Nanobody replacements against an AraC family regulator

Our target was an AraC family transcriptional regulator from Escherichia, possibly just one domain of it. The site was a face of strands, carrying both hydrophobic and polar side chains, bordered by loops and a helix.

Target sequence: MTKTQAKLLIYKANKFMQKLDGIDSFSITLLYDNSSLMRKEFHQTHNIDCLNDRLFLPHPVNINLLISQIVTLSGTAECFRCWLIYEGKVKIVINGNNFTSFAQSIFREQGTYDLTLFFDITRRVIVVCDNEYDIDIYTTTY

Starting nanobody sequence: DVQLQASGGGSVQAGGSLRLSCVASQNISSFVLTGWYRQVPGSQRERVALIFLDRPKYAGSVEGRFTISRDNAKNSIYLQMNNLKPEDSAVYYCRAVDNPQYWGQGTQVTVSS

This is the structural model for those sequences.
């Protein structure tokens, strides 16, 4: 990735984050050639017992129920710390004061319920797949 | 921008085998969830096989017949489809899940009696 491409990607990530609610602070880090090393660290949890397929009928989706399920599965409080990988190349670490508002704002800005979050305090990953017909939620400890 | 290229579809008689491939434009190991879906015209796209943090999971209708795998060195996921049945006929799509999520273009699988 060129220096110009990196600057553009950081700019895009910053603009996306600035539209979101419930955030106290965030930091953006480029994932150079070590992105597979991050995945390797997570591989140490290979004995994952619960690949949990939860189906929500998506139209209309009950957003409060969906967020409640994310909170329950992640173990997060409203004051939260999580991180995500943006466009496969950028890690964004997020500290916030209102997880519900944060999640609502992501769904608003994306226009979908897709969401992948890692929660440092509880060591849980949540993947929400908006499949147009239903919503799948996958979760495990990492 | 991530691109996924699916291939390996074709026509086969019932009981036959096919292997689907999906090549990512960047490091496949950076995706938390990857997998294969299929769609019959007039129906919704359905889950076939997924890898979640290296653990595979299968739809009940394909378990024991299909095997999903990942080759990080080739940035690829595969679907080995054995003992194919006419009801396996569909367009197969690969998916990679991150922020945002990505889909490959479909590859047609046709299984004749």
């Amino acid at each position: 990735m060129t220096k110009t491409q990196a600057k553009l990607l950081i700019y895009k990530a910053n603009k996306f984050m600035q539209k979101l609610d419930g955030i106290d602070s965030f930091s953006i880090t480029l994932l150079y050639d070590n992105s597979s090393l991050m995945r390797k660290e997570f591989h140490q949890t290979h004995n994952i017992d619960c690949l949990n397929d939860r189906l929500f009928l998506p139209h209309p989706v009950n957003i409060n129920l969906l967020i409640s399920q994310i909170v329950t599965l992640s173990g997060t409080a409203e004051c939260f710390r999580c991180w995500l990988i943006y466009e496969g190349k950028v890690k964004i670490v997020i500290n916030g004061n209102n997880f519900t508002s944060f999640a609502q704002s992501i769904f608003r800005e994306q226009g979908t319920y897709d969401l992948t979050l890692f929660f440092d305090i509880t060591r849980r990953v949540i993947v929400v797949c908006d499949n147009e017909y239903d919503i799948d939620i996958y979760t495990t400890t990492y | 921008d991530v691109q996924l290229q699916a291939s390996g579809g074709g026509s086969v008689q019932a009981g036959g085998s096919l292997r689907l491939s999906c090549v990512a434009s960047q490091n496949i190991s950076s995706f938390v969830l990857t997998g294969w879906y299929r769609q019959v015209p007039g129906s919704q796209r359905e889950r076939v096989a997924l890898i979640f943090l290296d653990r595979p999971k299968y739809a009940g209708s394909v378990e024991g017949r299909f095997t999903i795998s990942r080759d990080n060195a080739k940035n690829s996921i595969y679907l080995q489809m054995n003992n194919l049945k006419p009801e396996d006929s569909a367009v197969y799509y690969c998916r990679a899940v991150d922020n945002p999520q990505y889909w490959g273009q479909g590859t047609q699988v046709t299984v004749s009696s």

All structures and binding effects came from computer models, and none was measured. Residues are numbered sequentially along each chain, without an antibody numbering scheme. Each round made replacements in the best binder so far, the baseline, and was compared with it.

Round 1. With S29T, the binder was predicted to grip the target better. In CDR1, serine had only brushed target S36 and R39, whereas threonine packed against S35 and M38. Its extra methyl group probably improved the fit to the helix. This became the baseline.

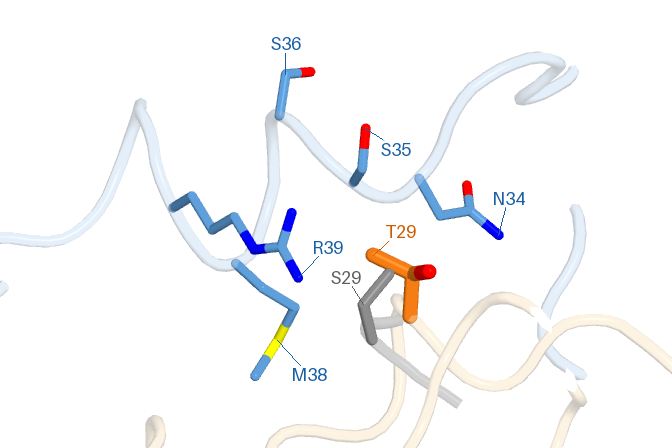
S29T near target S35, M38 and R39, with the old side chain gray, the new one orange and target residues blue. Throughout, dashed lines are the polar contacts of just the one model drawn; the text follows the consensus of the predictions, so the two can differ.

Round 2. R55D+R95K+D98E+Y102R was computed to weaken binding. In CDR3, K95 traded arginine's hydrogen bond with target N131 for a salt bridge to D114 and a bond to the D130 backbone. However, D55 lost target I48, E98 lost its packing on I85, and R102 found no steady partner. The new bonds apparently did not cover the losses, and the baseline stayed.

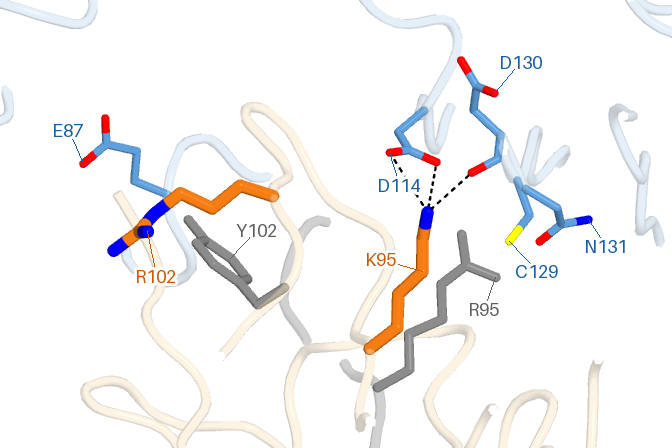
R95K and Y102R with target E87, D114, C129, D130 and N131.

Round 3. For L33P+F52V+L53S+Y58M, predicted affinity was far lower than the baseline's. In CDR2, F52 had covered target V125, V127 and Y138 through T140, but valine reached only L51. Binder S53 lost target T140, P33 left Y138 for T116 and V127, and the pose shifted. Shrinking two neighboring hydrophobic side chains plausibly contributed, and nothing was kept.

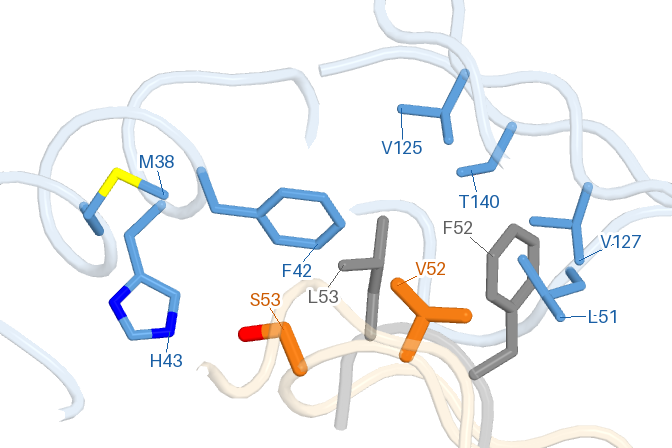
F52V and L53S with target F42, L51, V125, V127 and T140.

Round 4. For T29S+F52L+N99Q+P100G, the predicted binding outlook was positive. Leucine 52 still covered target Y138 through T140, and in a shifted pose binder L53 took up F118 and V125, while framework Y37 hydrogen-bonded to Y138. Q99 kept its bond to the target's T116 backbone but lost those to I85 and E87; S29 and G100 made only glancing contact. No single replacement could be credited, and all four entered the baseline, undoing round 1.

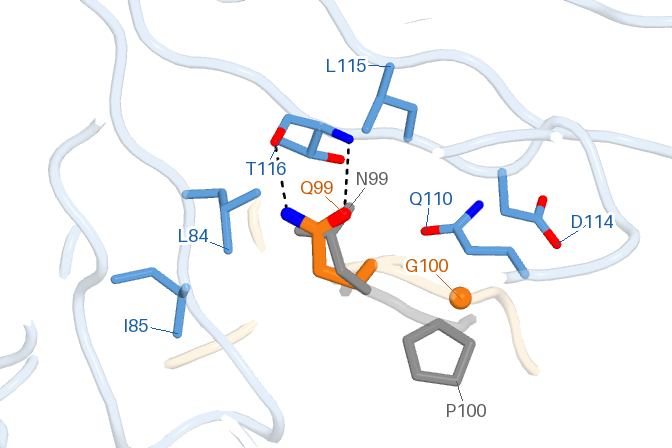
N99Q and P100G with target I85, D114, L115 and T116.

Round 5. With L33F+L52G+A59V+R95H, the binder was predicted to grip far worse, and no reliable pose emerged. Binder L33 and L52 had both rested on target Y138, while R95 had formed a salt bridge with D136. Glycine offers no side chain, and histidine is shorter than arginine and mostly neutral, so several supports may have gone at once. The baseline stood.

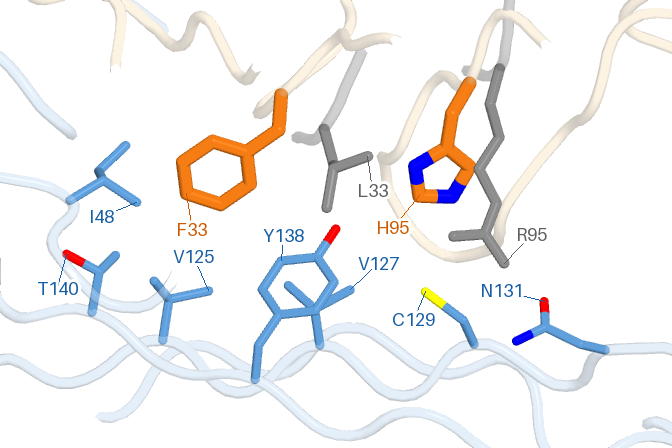
L33F and R95H with target C129, N131 and Y138.

Round 6. S30R+V32L+L53V+R95S weakened computed binding and was not kept. R30 packed on target G88, and L32 reached further than valine had, adding M38, F42, F118 and V125. But V53 touched only F42, S95 lost arginine's hold on C129, N131 and D136, and the pose moved. More packing at one position evidently did not make up for the rest.

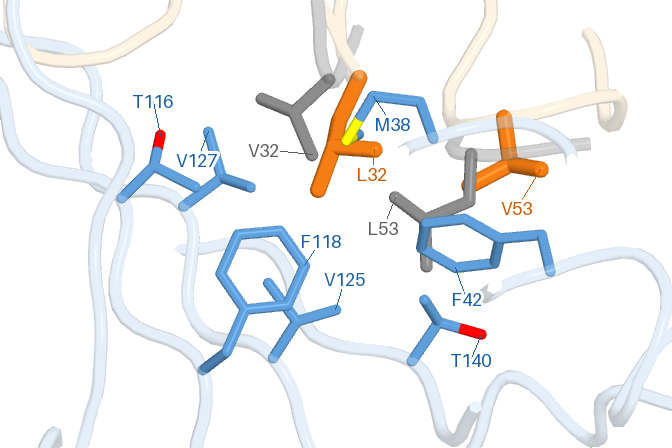
V32L and L53V with target M38, F42, F118, V125 and V127.

Round 7. For S29T+L50S+A59P+D98K, modelled affinity fell far below the baseline, with no dependable pose. Binder L50 had packed on target L51 and Y138, a job serine is poorly suited to, and proline may have strained CDR2. These remained guesses, but S29T, helpful on its own earlier, did not rescue the combination. The baseline held.

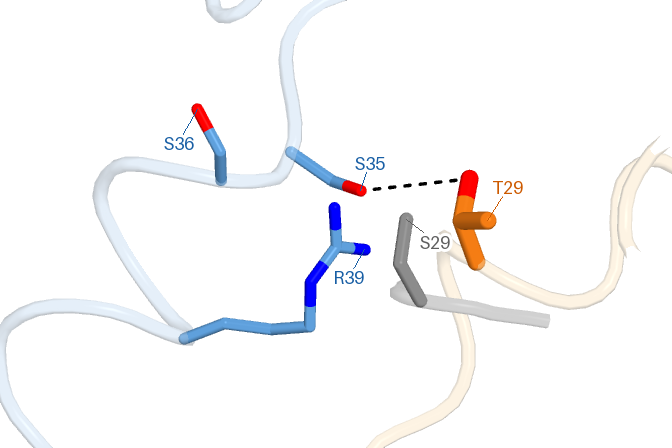
S29T with target S35, S36 and R39.

Round 8. For S29L+F31G+L33E+A59L, the predicted outlook was strongly negative, and the model could not place the binder with confidence. Of the original residues, only L33 had packed firmly, on target Y138. A charge there, or a glycine loosening CDR1, could have been responsible. We kept the baseline.

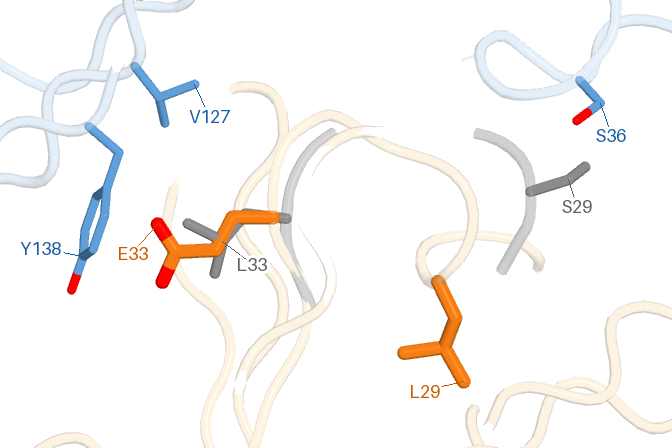
S29L and L33E, laid onto the earlier design's pose, with target S36, V127 and Y138.

Round 9. With K57N+D98R, the binder was predicted to grip better. N57 stayed on target L51 but gave up D49. R98 preserved the hydrogen bond from its backbone to target T116 and added packing on G88, perhaps thanks to its longer side chain. Their separate effects were unknown, and both joined the baseline.

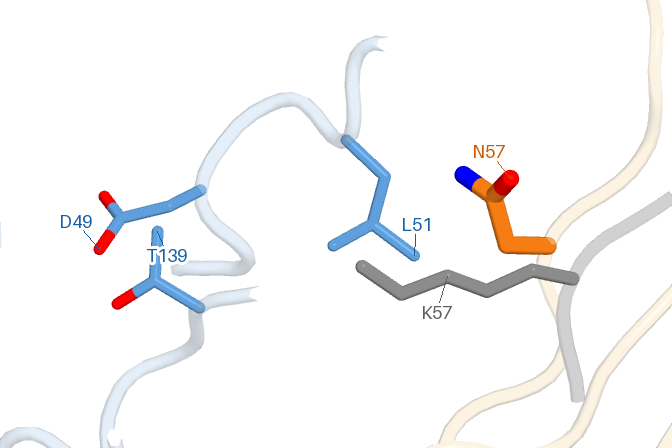
K57N with target D49, L51 and T139.

Round 10. D54Y left computed binding about as it was. Aspartate in CDR2 had grazed target R39 and Q44, while tyrosine packed on F42 and H43. The contacts did not explain why this brought no gain, and the baseline was unchanged.

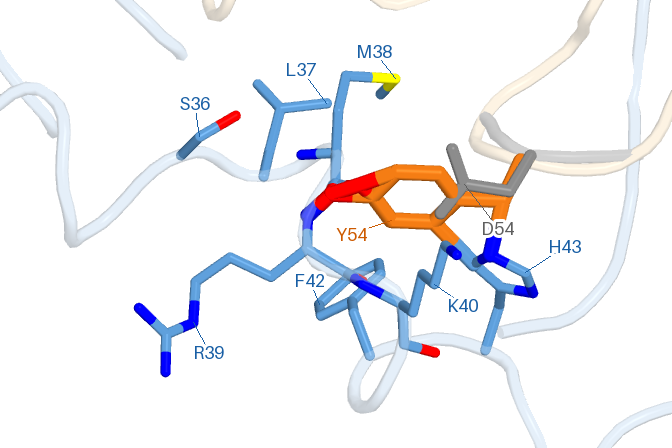
D54Y with target R39, F42 and H43.

Round 11. For S29P+L52F+N57R+Q99N, predicted affinity was lower than the baseline's. F52 regained target V125 and V127 while losing L51, R57 bonded to the H46 backbone, and N99 added Q110 and L115. P29 hardly touched the target. These seemingly richer contacts did not account for the decline, and the variant was dropped.

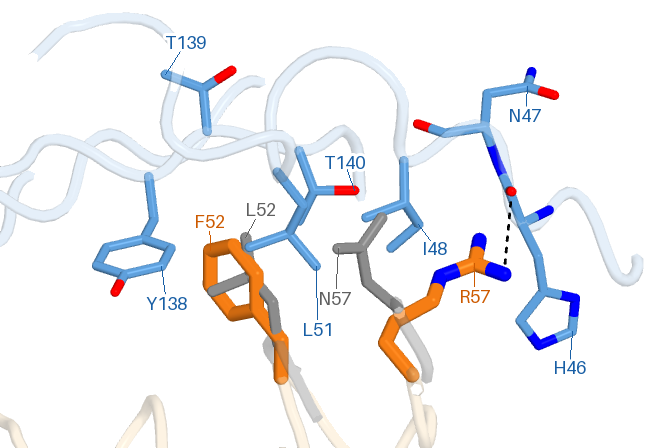
L52F and N57R with target H46, L51, Y138 and T140.

Round 12. For L33W+R55M, the modelled outlook was strongly negative, without a trustworthy pose. Binder R55 had hydrogen-bonded to target T45, which methionine's side chain could not reproduce, and tryptophan may have been too bulky for leucine's place against Y138. The two effects could not be separated, and the baseline remained.

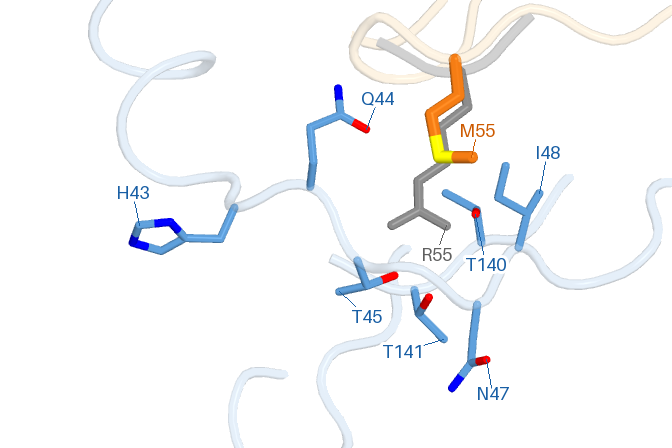
R55M, laid onto the earlier design's pose, with target Q44, T45 and N47.

Round 13. With L52Q alone, the binder was predicted to grip far worse. Leucine had packed on target L51, Y138, T139 and T140; glutamine retained only L51. Because the two are similar in size, this suggested that the patch needs a hydrophobic partner. Leucine stayed.

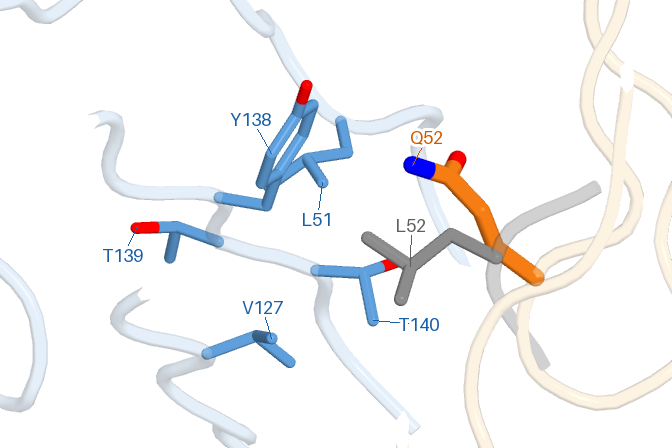
L52Q with target L51, Y138, T139 and T140.

Round 14. S29P+L53E+R98D+Q99N was computed to weaken binding. In a shifted pose, P29 packed on the target helix, N99 bonded to the I85 backbone, and D98 lost G88. E53 formed a salt bridge with target R39 but abandoned F42, F118 and V125. Giving up that hydrophobic cluster was a plausible cost, and the baseline was retained.

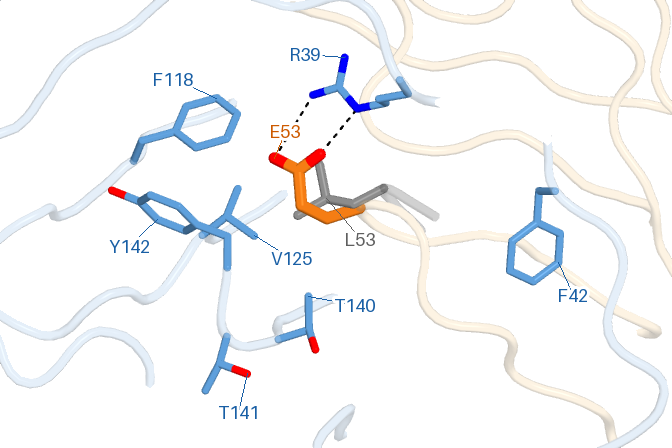
L53E with target R39, F42, F118 and V125.

Round 15. For R55K+N57S, predicted affinity was similar to the baseline's. K55 exchanged the hydrogen bonds with target T45 for packing on I48, while S57 still touched L51. The T45 bonds therefore seemed dispensable, at least with this pair. Neither replacement was carried forward.

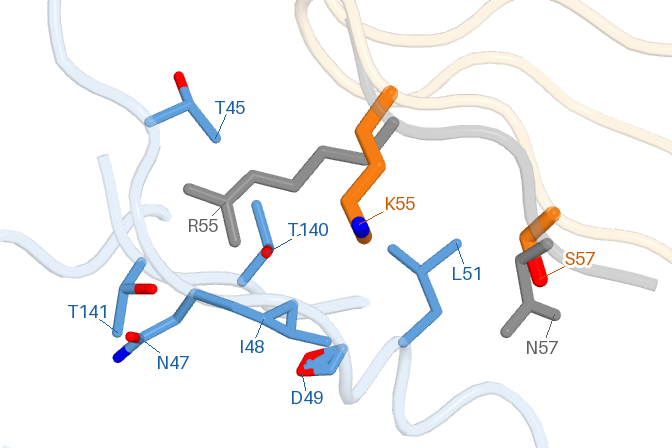
R55K and N57S with target T45, I48 and L51.

Round 16. For R95Y, the predicted outlook was negative. Arginine had packed on target C129, hydrogen-bonded to N131 and Y138, and paired with D136; tyrosine merely brushed C129. This single replacement suggested that arginine's reach, charge and several hydrogen-bond donors suit this polar spot. R95 stayed.

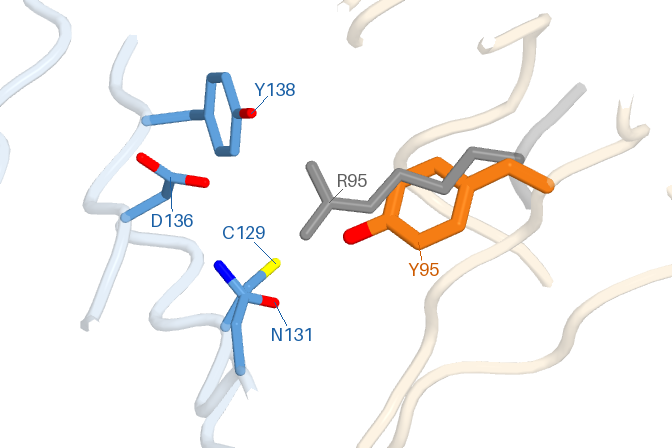
R95Y with target C129, N131, D136 and Y138.

Round 17. With F31I+L50I+L52N+R55V, the binder was predicted to grip far worse, and no convincing pose was found. The replacements altered both CDR2 leucines resting on target Y138 and removed the arginine beside T45. After round 13, the polar N52 was a likely contributor, though it was not tested alone. The baseline stood.

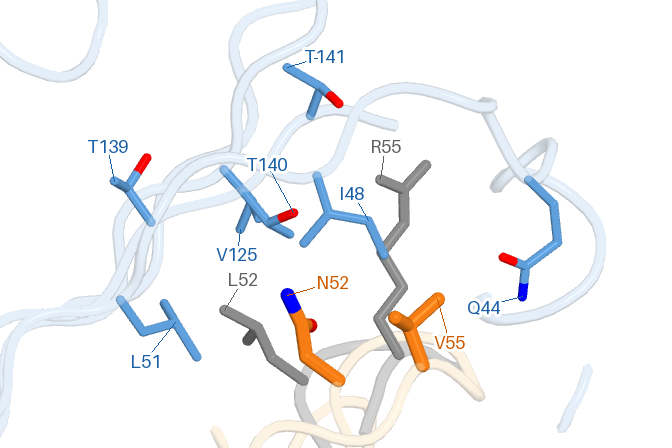
R55V and L52N, laid onto the earlier design's pose, with target Q44, L51, T139 and T140.

The best design overall came from round 9 and carried F52L+K57N+D98R+N99Q+P100G. Its predicted binding was far better than the starting nanobody's, and its interface was modelled with confidence.

Final sequence: DVQLQASGGGSVQAGGSLRLSCVASQNISSFVLTGWYRQVPGSQRERVALILLDRPNYAGSVEGRFTISRDNAKNSIYLQMNNLKPEDSAVYYCRAVRQGQYWGQGTQVTVSS

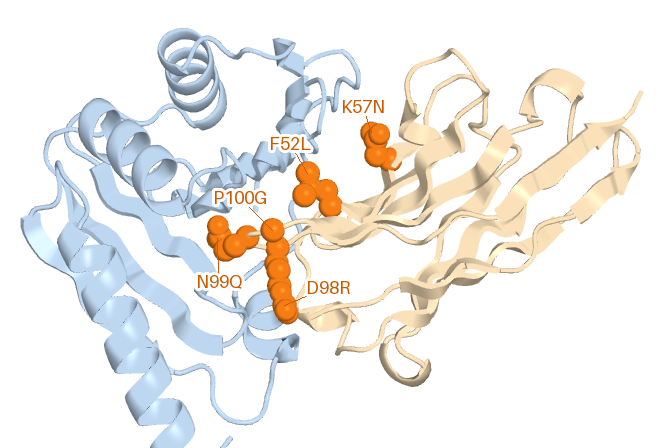
The whole final complex, with the target pale blue, the binder pale orange and side chains that differ from the start as orange spheres.

So what did this target want? The predictions favored hydrophobic cover for its strands: binder V32 on target F118 and V127, L33 and L50 on Y138, L52 across Y138 through T140, and L53 among F42, F118 and V125. Around that core, they favored arginine at binder position 95, facing target N131 and D136, with hydrogen bonds from binder Y37 to Y138, R98 and Q99 to T116, and Q101 to D114 and N131. Binder positions 54, 55 and 57 tolerated some variation.

The clearest things to avoid, each shown by a single replacement, were glutamine at 52 and tyrosine at 95. Every variant that replaced L33, L50 or L53 also had weaker predicted binding, though always alongside other changes. On balance, the predictions favored keeping those leucines and R95, and avoiding small or polar side chains in the hydrophobic core, even when they offered a new salt bridge.